# Reading an antibody interface with the thioesterase YigI

The starting design is an antibody Fv set against YigI, a medium/long-chain acyl-CoA thioesterase from Actinomycetota. All structures and binding effects here are computed, not measured, and may be mistaken.

Target: MPGQAIDDLTAWLGLTWESAERVRLTIRPELINPAGLLAGPVAYAMVDYSMGSALWQQRSKGERIATIGISINYVQTARGGDVICESVVDRRNDRVAVLRSEVHHEDGRLLATAVGSFAIFPRERLRGFERGPAFPNA

Starting design: VH: EVQLLESGGGLVQPGGSLRLSCAVSGITFNNYYMNWVRQAPGKGLEWIGIIFSGGGTRYATWAKGRFTISRDNSKNTVYLQMNSLRAEDTAVYYCARDRPLDRFLSAIDLWGQGTLVTVSS VL: DIQMTQSPSSVSASVGDRVTITCQSSPSDKNLVVSWYQQKPGKAPKLLIYEDDNLESGVPSRFSGSGSGTDFTLTISSLQPEDFATYYCGGLLTFLRLITFGGGTKVEIK

The two are predicted to dock like this:
């Protein structure tokens, strides 16, 4: 089983990787919006992380990636249980990638769909970022 | 200059507990992840775990349950709490800085001098 | 769970020799990157190479790294007196943040 947390946000979310393309979490009370339903930003986070790891798995040496944009449509709601996000790299070249994702409940319902684009660039362009802390200085 | 200084090592009996500290200076500590790595006498390096800037952690499978990493960002210090110690835990314990290289990539780039823990009757 | 098997466990060499140290992962994993460390007796490890083949700042150019997939290599092109030390590979399983070290290679004077 792949590891769980890779940073503070994934630790708090309870996000786990089943593969580079597939992530899972269990809905907890802290993830519920005032209407009693899974908060949309949680599904967005699952999409961003799994698109990122799916693309990362296809990298060449020295490549870096960054999210350009993600469009997500929320289709159905969930109150509890496990949520799974699967992401696919549809196409890439040396500068950009296009991805898509589906978020499902463990019972099979489609909760959200997304499309996204990511930048791909050599590590030399982000030399300052590569040498700095995990976050930019405030 | 960046300095990492471990302390708190010493002699402890089997079954005992010990807390190690790592004082960090010369950087904006709050922004860095930190690792603990150990090395038994005459043996190789063994990763224990990492603590993220906000206090989240990840451990080697063998360390889970007995070792706990924590941090106090107001004191620029990382801690390793070790419980139920055994003879095989005898080692030099290093804290080590995690240098980010990308969202999914880092490298341990700077090591402290280490502090020796001896577990013996 | 990745195991890093480092070979040889020791090598005797003369100043000026080319020294090659190998680290092999089991199982293979596309997300693995390797760093290399030098450790002298009584001292902490020092980073030489990160992300397989990137030379750390201040490290002499006689050190180089190569490899991908399952097989990774540290090469010292012309051994110097200060290079007698123990060398470790460190495998990072990226996006999962798991680290494991090889068993080490002691480079000794012949």

Binder residues carry HC (heavy chain) or LC (light chain), numbered sequentially along each chain; unlabelled residues are the target's.

HC CDR-H2 lies against Ala5 through Asp8. In CDR-H3, HC Arg103 pairs with Asp48, while HC Phe104 nestles against Ile6 and the helix bearing Gly52, Ser53 and Trp56. LC carboxylates meet Lys61, Arg64 and Arg123. Each design is compared with the parent sequence, the best so far.

## 1. What does HC p.Asp102Glu/p.Arg103Gly do?

HC Asp102 rests against Trp56 and Arg64, and HC Arg103 bridges to Asp48.

Prediction: A much poorer predicted binder. The glutamate pairs with Arg64 but approaches the like-charged Glu124, and the pose shifts. Glycine cannot bridge to Asp48, a likely cost.

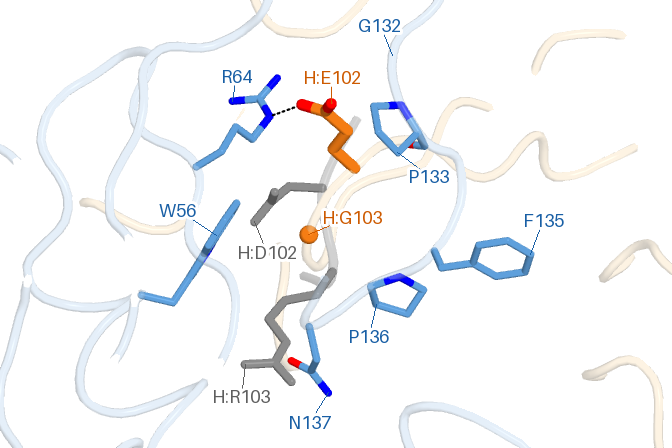
HC p.Asp102Glu/p.Arg103Gly near Trp56 and Arg64, with old side chains gray, new ones orange and target residues blue. Only one of the repeated predictions is pictured each time, with dashes for its possible hydrogen bonds; the text counts only contacts that most of the models share.

## 2. How does HC p.Ser53Thr/p.Leu105Ile with LC p.Asn31His/p.Val33His fare?

HC Ser53 grazes Asp8, and HC Leu105 leans on Trp56. LC Asn31 and LC Val33 skim the region around Arg59.

Prediction: Predicted affinity decreases. The histidines reach Gln57 and Trp56, but HC Ile105 hardly meets Trp56 and LC Thr94 loses its hydrogen bond there. Disturbing this ring's surroundings may outweigh the gains.

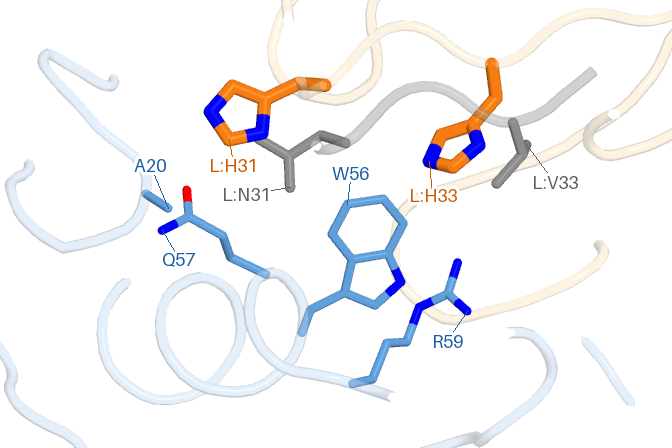
LC p.Asn31His/p.Val33His near Trp56, Gln57 and Arg59.

## 3. What about HC p.Phe52Asp/p.Gly56Pro/p.Arg103Tyr with LC p.Arg97Trp?

HC Phe52 covers Ala5 through Asp8, and HC Arg103 holds Asp48. HC Gly56 and LC Arg97 hydrogen-bond to Asp8 and Ile6, respectively.

Prediction: These mutations are expected to hurt badly. The tyrosine finds Trp56 and the proline Gln4, but the pose moves and the old contacts largely vanish, probably too many to replace.

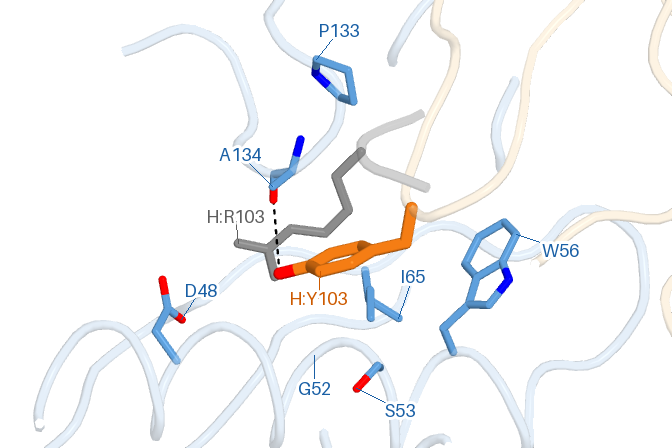
HC p.Arg103Tyr near Asp48, Trp56 and Ile65.

## 4. What follows from HC p.Arg58Lys/p.Arg103His/p.Phe104Ser with LC p.Asp52Asn?

HC Arg58 brushes Gln4, HC Arg103 pairs with Asp48, HC Phe104 sits against the Trp56 helix, and LC Asp52 touches Lys61.

Prediction: Predicted affinity decreases sharply. No reliable pose emerges, so new contacts cannot be read. Removing a charged anchor and an aromatic one together is a plausible cause.

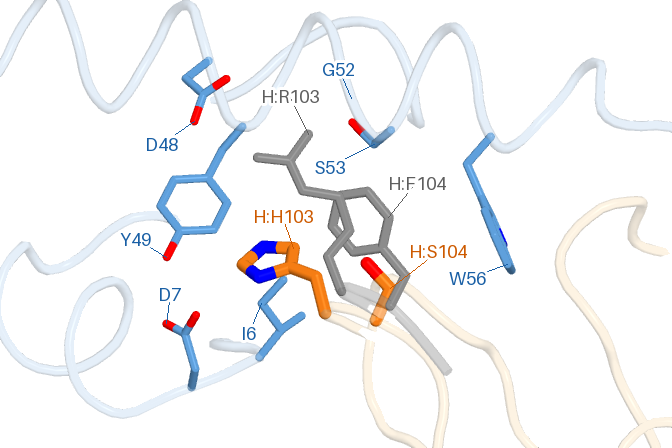
HC p.Arg103His/p.Phe104Ser near Asp48 and Trp56.

## 5. Does HC p.Pro100Leu with LC p.Asn54Trp matter?

HC Pro100 lies on Gly132 and Pro133; LC Asn54 hydrogen-bonds to Arg123.

Prediction: Predicted affinity holds about steady. Leucine keeps proline's partners, while tryptophan spreads across Arg123, Glu124 and Arg127, perhaps offsetting the lost hydrogen bond.

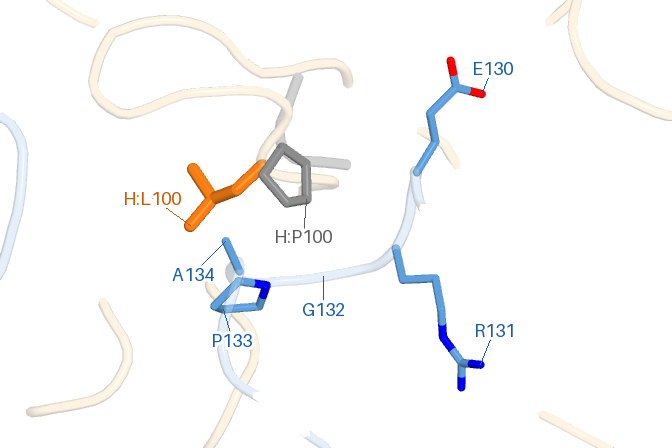
HC p.Pro100Leu beside Gly132 and Pro133.

## 6. How does HC p.Ser53His with LC p.Asn31Asp compare?

HC Ser53 only grazes Asp8, as LC Asn31 does Trp56, Gln57 and Arg59.

Prediction: This is a poorer predicted binder. HC His53 gains a backbone hydrogen bond to Asp8, and LC Asp31 stays peripheral. These contacts do not explain the decline.

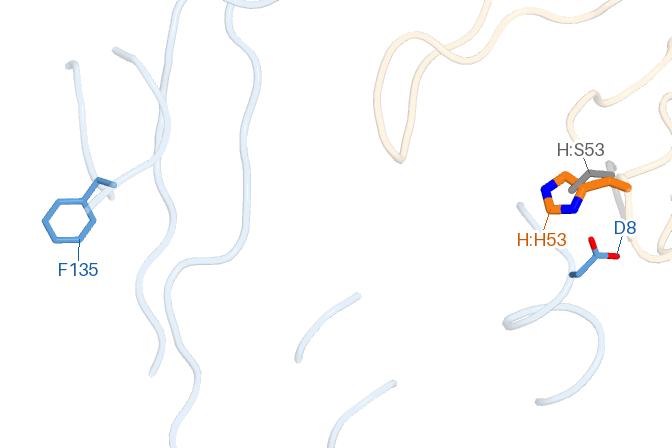
HC p.Ser53His near Asp8 and Phe135.

## 7. What comes of HC p.Leu101Ile with LC p.Val33Glu/p.Asn54Thr/p.Ile99Pro?

HC Leu101 makes a backbone hydrogen bond to Arg64, and LC Asn54 bonds to Arg123. LC Val33 skims Arg59; LC Ile99 has no lasting contact.

Prediction: Predicted affinity increases, and this becomes the parent sequence. LC Glu33 forms salt bridges with Arg59 and Lys61, LC Thr54 keeps the Arg123 bond, and HC Ile101 loosens from Arg64. An acid facing this basic loop is an appealing explanation, though no mutation is isolated.

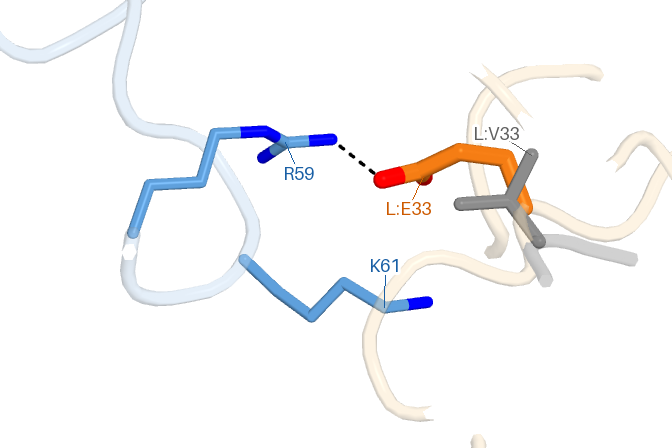
LC p.Val33Glu beside Arg59 and Lys61.

## 8. Where does LC p.Lys30Ser/p.Leu32Gln lead?

LC Lys30 now just brushes Gln57, Gln58 and Lys61. LC Leu32 has a backbone hydrogen bond to Lys61.

Prediction: The pair is expected to help and is carried forward. Glutamine keeps that bond, serine makes no stable contact, and LC Phe95 settles onto Trp56. Removing a positive charge near the basic loop may contribute.

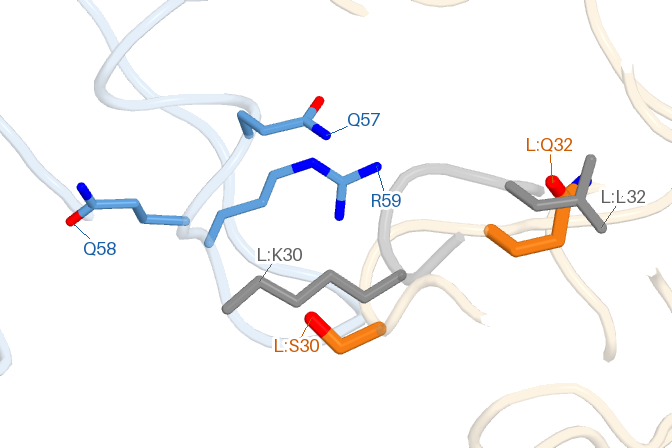
LC p.Lys30Ser/p.Leu32Gln near Gln57, Gln58 and Arg59.

## 9. What about HC p.Ile27Val/p.Phe52Tyr with LC p.Ser30Asn/p.Leu96Phe?

HC Phe52 covers Ala5 through Asp8, and LC Leu96 meets Trp17 and Ser19. The other two positions lack steady contacts.

Prediction: A poorer predicted binder results. Tyrosine adds a hydrogen bond to the Ala5 backbone, and LC Phe96 also reaches Glu18, so the contacts leave the loss unexplained.

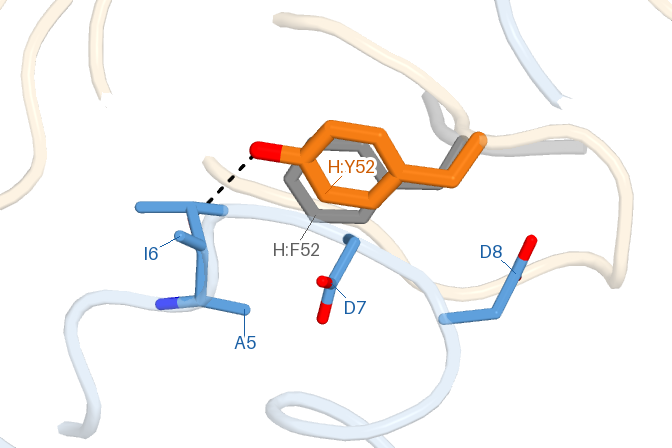
HC p.Phe52Tyr along Ala5 through Asp8.

## 10. What does HC p.Gly54Asp/p.Arg97Lys change?

HC Gly54 bonds to Asp8 through its backbone; HC Arg97 has no regular target partner.

Prediction: Little change in affinity is expected. Aspartate keeps the bond and presses against Asp8, where like charges might cancel any packing benefit.

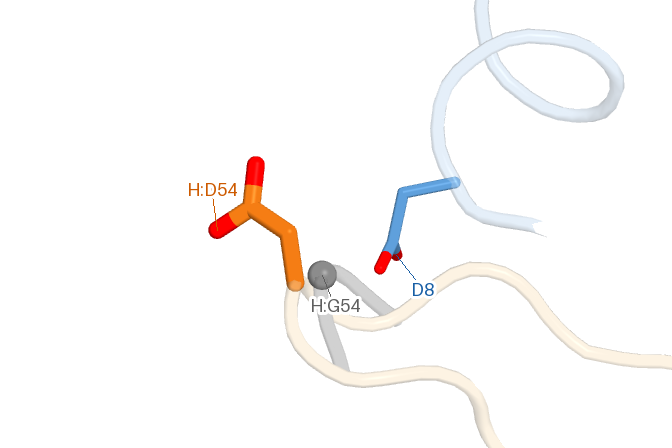
HC p.Gly54Asp beside Asp8.

## 11. How does HC p.Pro100Thr with LC p.Glu33Asp fare?

In this parent sequence, HC Pro100 has no steady contact, and LC Glu33 pairs with Arg59.

Prediction: Predicted affinity is essentially unchanged. The shorter acid bridges to both Arg59 and Lys61, suggesting that charge matters more here than reach.

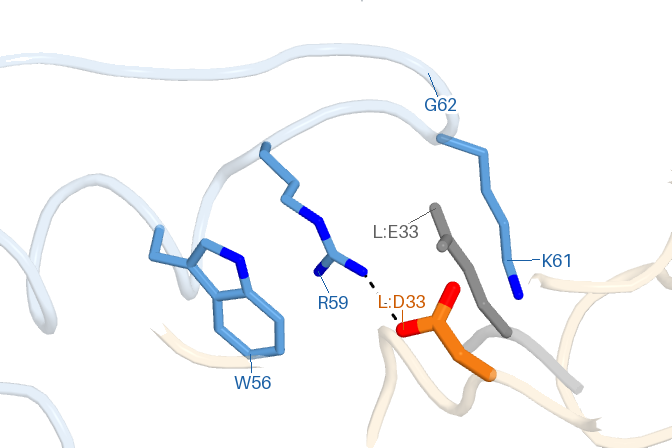
LC p.Glu33Asp near Arg59 and Lys61.

## 12. Does HC p.Asn31Thr/p.Ile101Asn with LC p.Tyr50Trp/p.Arg97Tyr matter?

HC Ile101 grazes Arg64; the other three now make no lasting target contact.

Prediction: This is a comparable predicted binder. HC Thr31 skims Pro133 through Phe135, and the other replacements touch lightly at most, probably too little to count.

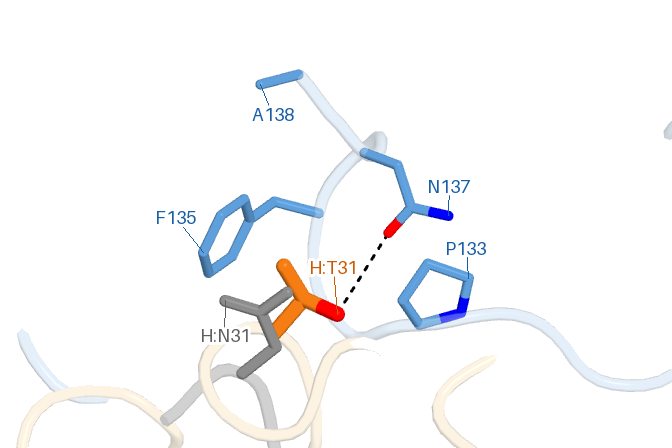
HC p.Asn31Thr near Pro133 and Phe135.

## 13. What follows from HC p.Ile27Asn/p.Asn31Ser/p.Pro100Asp/p.Arg103Tyr?

Only HC Arg103 engages the target steadily, bridging to Asp48 and hydrogen-bonding to its backbone and to Thr67.

Prediction: The set is expected to hurt. Tyrosine merely brushes Ile65, and HC Asp100 grazes Arg131. Losing the arginine's polar network is the likeliest reason.

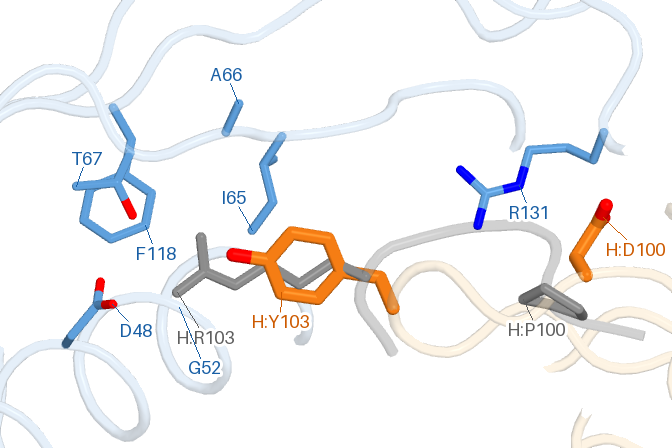
HC p.Pro100Asp/p.Arg103Tyr near Asp48, Thr67 and Arg131.

## 14. How does HC p.Phe52Leu/p.Pro100Gly compare?

HC Phe52 spans Ala5 through Asp8, while HC Pro100 lacks a steady partner.

Prediction: Predicted affinity decreases. Leucine retains Asp7 and Asp8 but gives up Ala5 and Ile6. Reduced coverage may be responsible, or glycine may loosen CDR-H3.

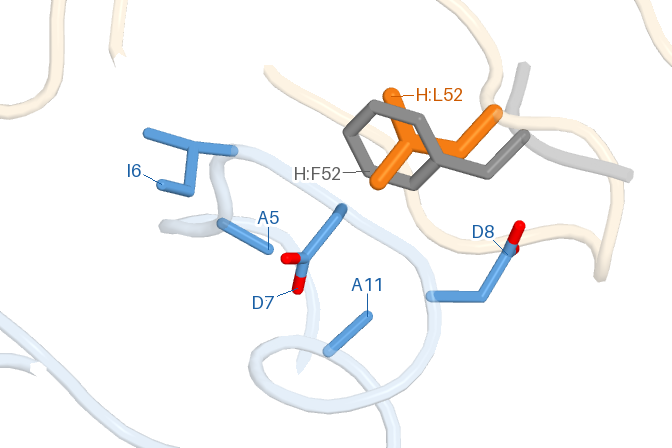
HC p.Phe52Leu along Ala5 through Asp8.

## 15. What does HC p.Phe29Asp/p.Gly54Leu do?

HC Phe29 has no stable target contact; HC Gly54 makes its backbone bond to Asp8.

Prediction: This is a better predicted binder and the new parent sequence. Leucine keeps the bond and lies against Asp8. HC Ser53 gains a hydrogen bond there as HC Gly55 and HC Gly56 lose theirs. Packing without the repulsion suspected in design 10 may help, though HC Asp29 could act indirectly.

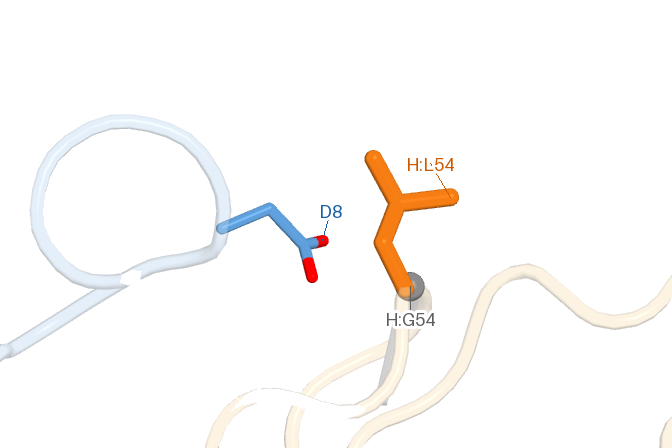
HC p.Gly54Leu beside Asp8.

## 16. What comes of LC p.Asn31Glu/p.Asp52Lys?

LC Asn31 hydrogen-bonds to the Trp56 backbone, and LC Asp52 pairs with Lys61.

Prediction: These mutations are expected to hurt. Both interactions disappear, the pose shifts, and LC Gln32 releases Lys61. Placing lysine opposite lysine probably contributes.

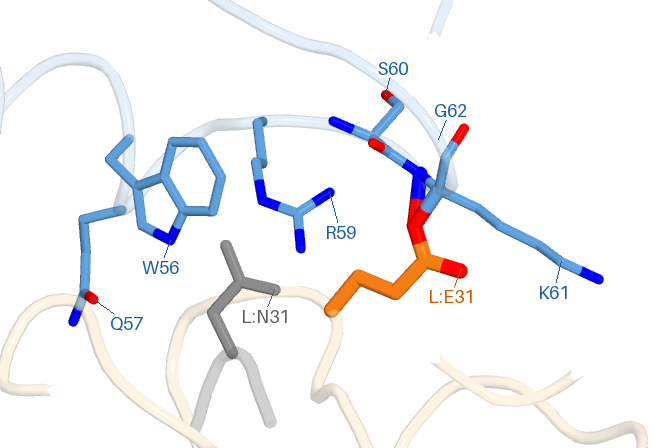
LC p.Asn31Glu near Trp56, Arg59 and Lys61.

## What this target wants

Design 15, which includes the mutations of designs 7 and 8, is the best overall. It is a far better predicted binder than the start, with a confidently modelled interface.

Final design: VH: EVQLLESGGGLVQPGGSLRLSCAVSGITDNNYYMNWVRQAPGKGLEWIGIIFSLGGTRYATWAKGRFTISRDNSKNTVYLQMNSLRAEDTAVYYCARDRPIDRFLSAIDLWGQGTLVTVSS VL: DIQMTQSPSSVSASVGDRVTITCQSSPSDSNQEVSWYQQKPGKAPKLLIYEDDTLESGVPSRFSGSGSGTDFTLTISSLQPEDFATYYCGGLLTFLRLPTFGGGTKVEIK

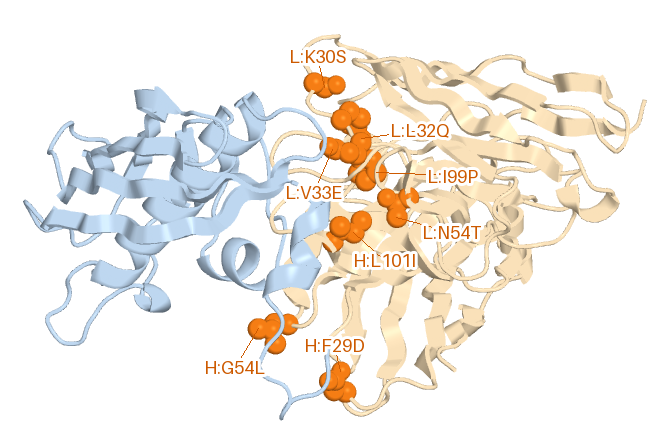
The final complex, with the target pale blue, the binder pale orange and side chains differing from the start as orange spheres.

The predictions favor arginine at HC 103 for Asp48 and Thr67, and phenylalanine at HC 52 along Ala5 through Asp8. Every design replacing either fares worse, although other mutations always come along. They also favor keeping HC Phe104, HC Leu105 and LC Phe95 as hydrophobic cover around Trp56, with HC Ser53 and uncharged HC Leu54 at Asp8.

The basic surface appears to want acids: glutamate or aspartate at LC 33 for Arg59, LC Asp52 for Lys61, and LC Glu51, LC Asp53 and HC Asp102 for Arg64 and Arg123. That preference does not seem to extend to LC 31, where the predictions favor asparagine.

They argue against putting positive charge near Lys61, or giving up established anchors for new contacts at the rim.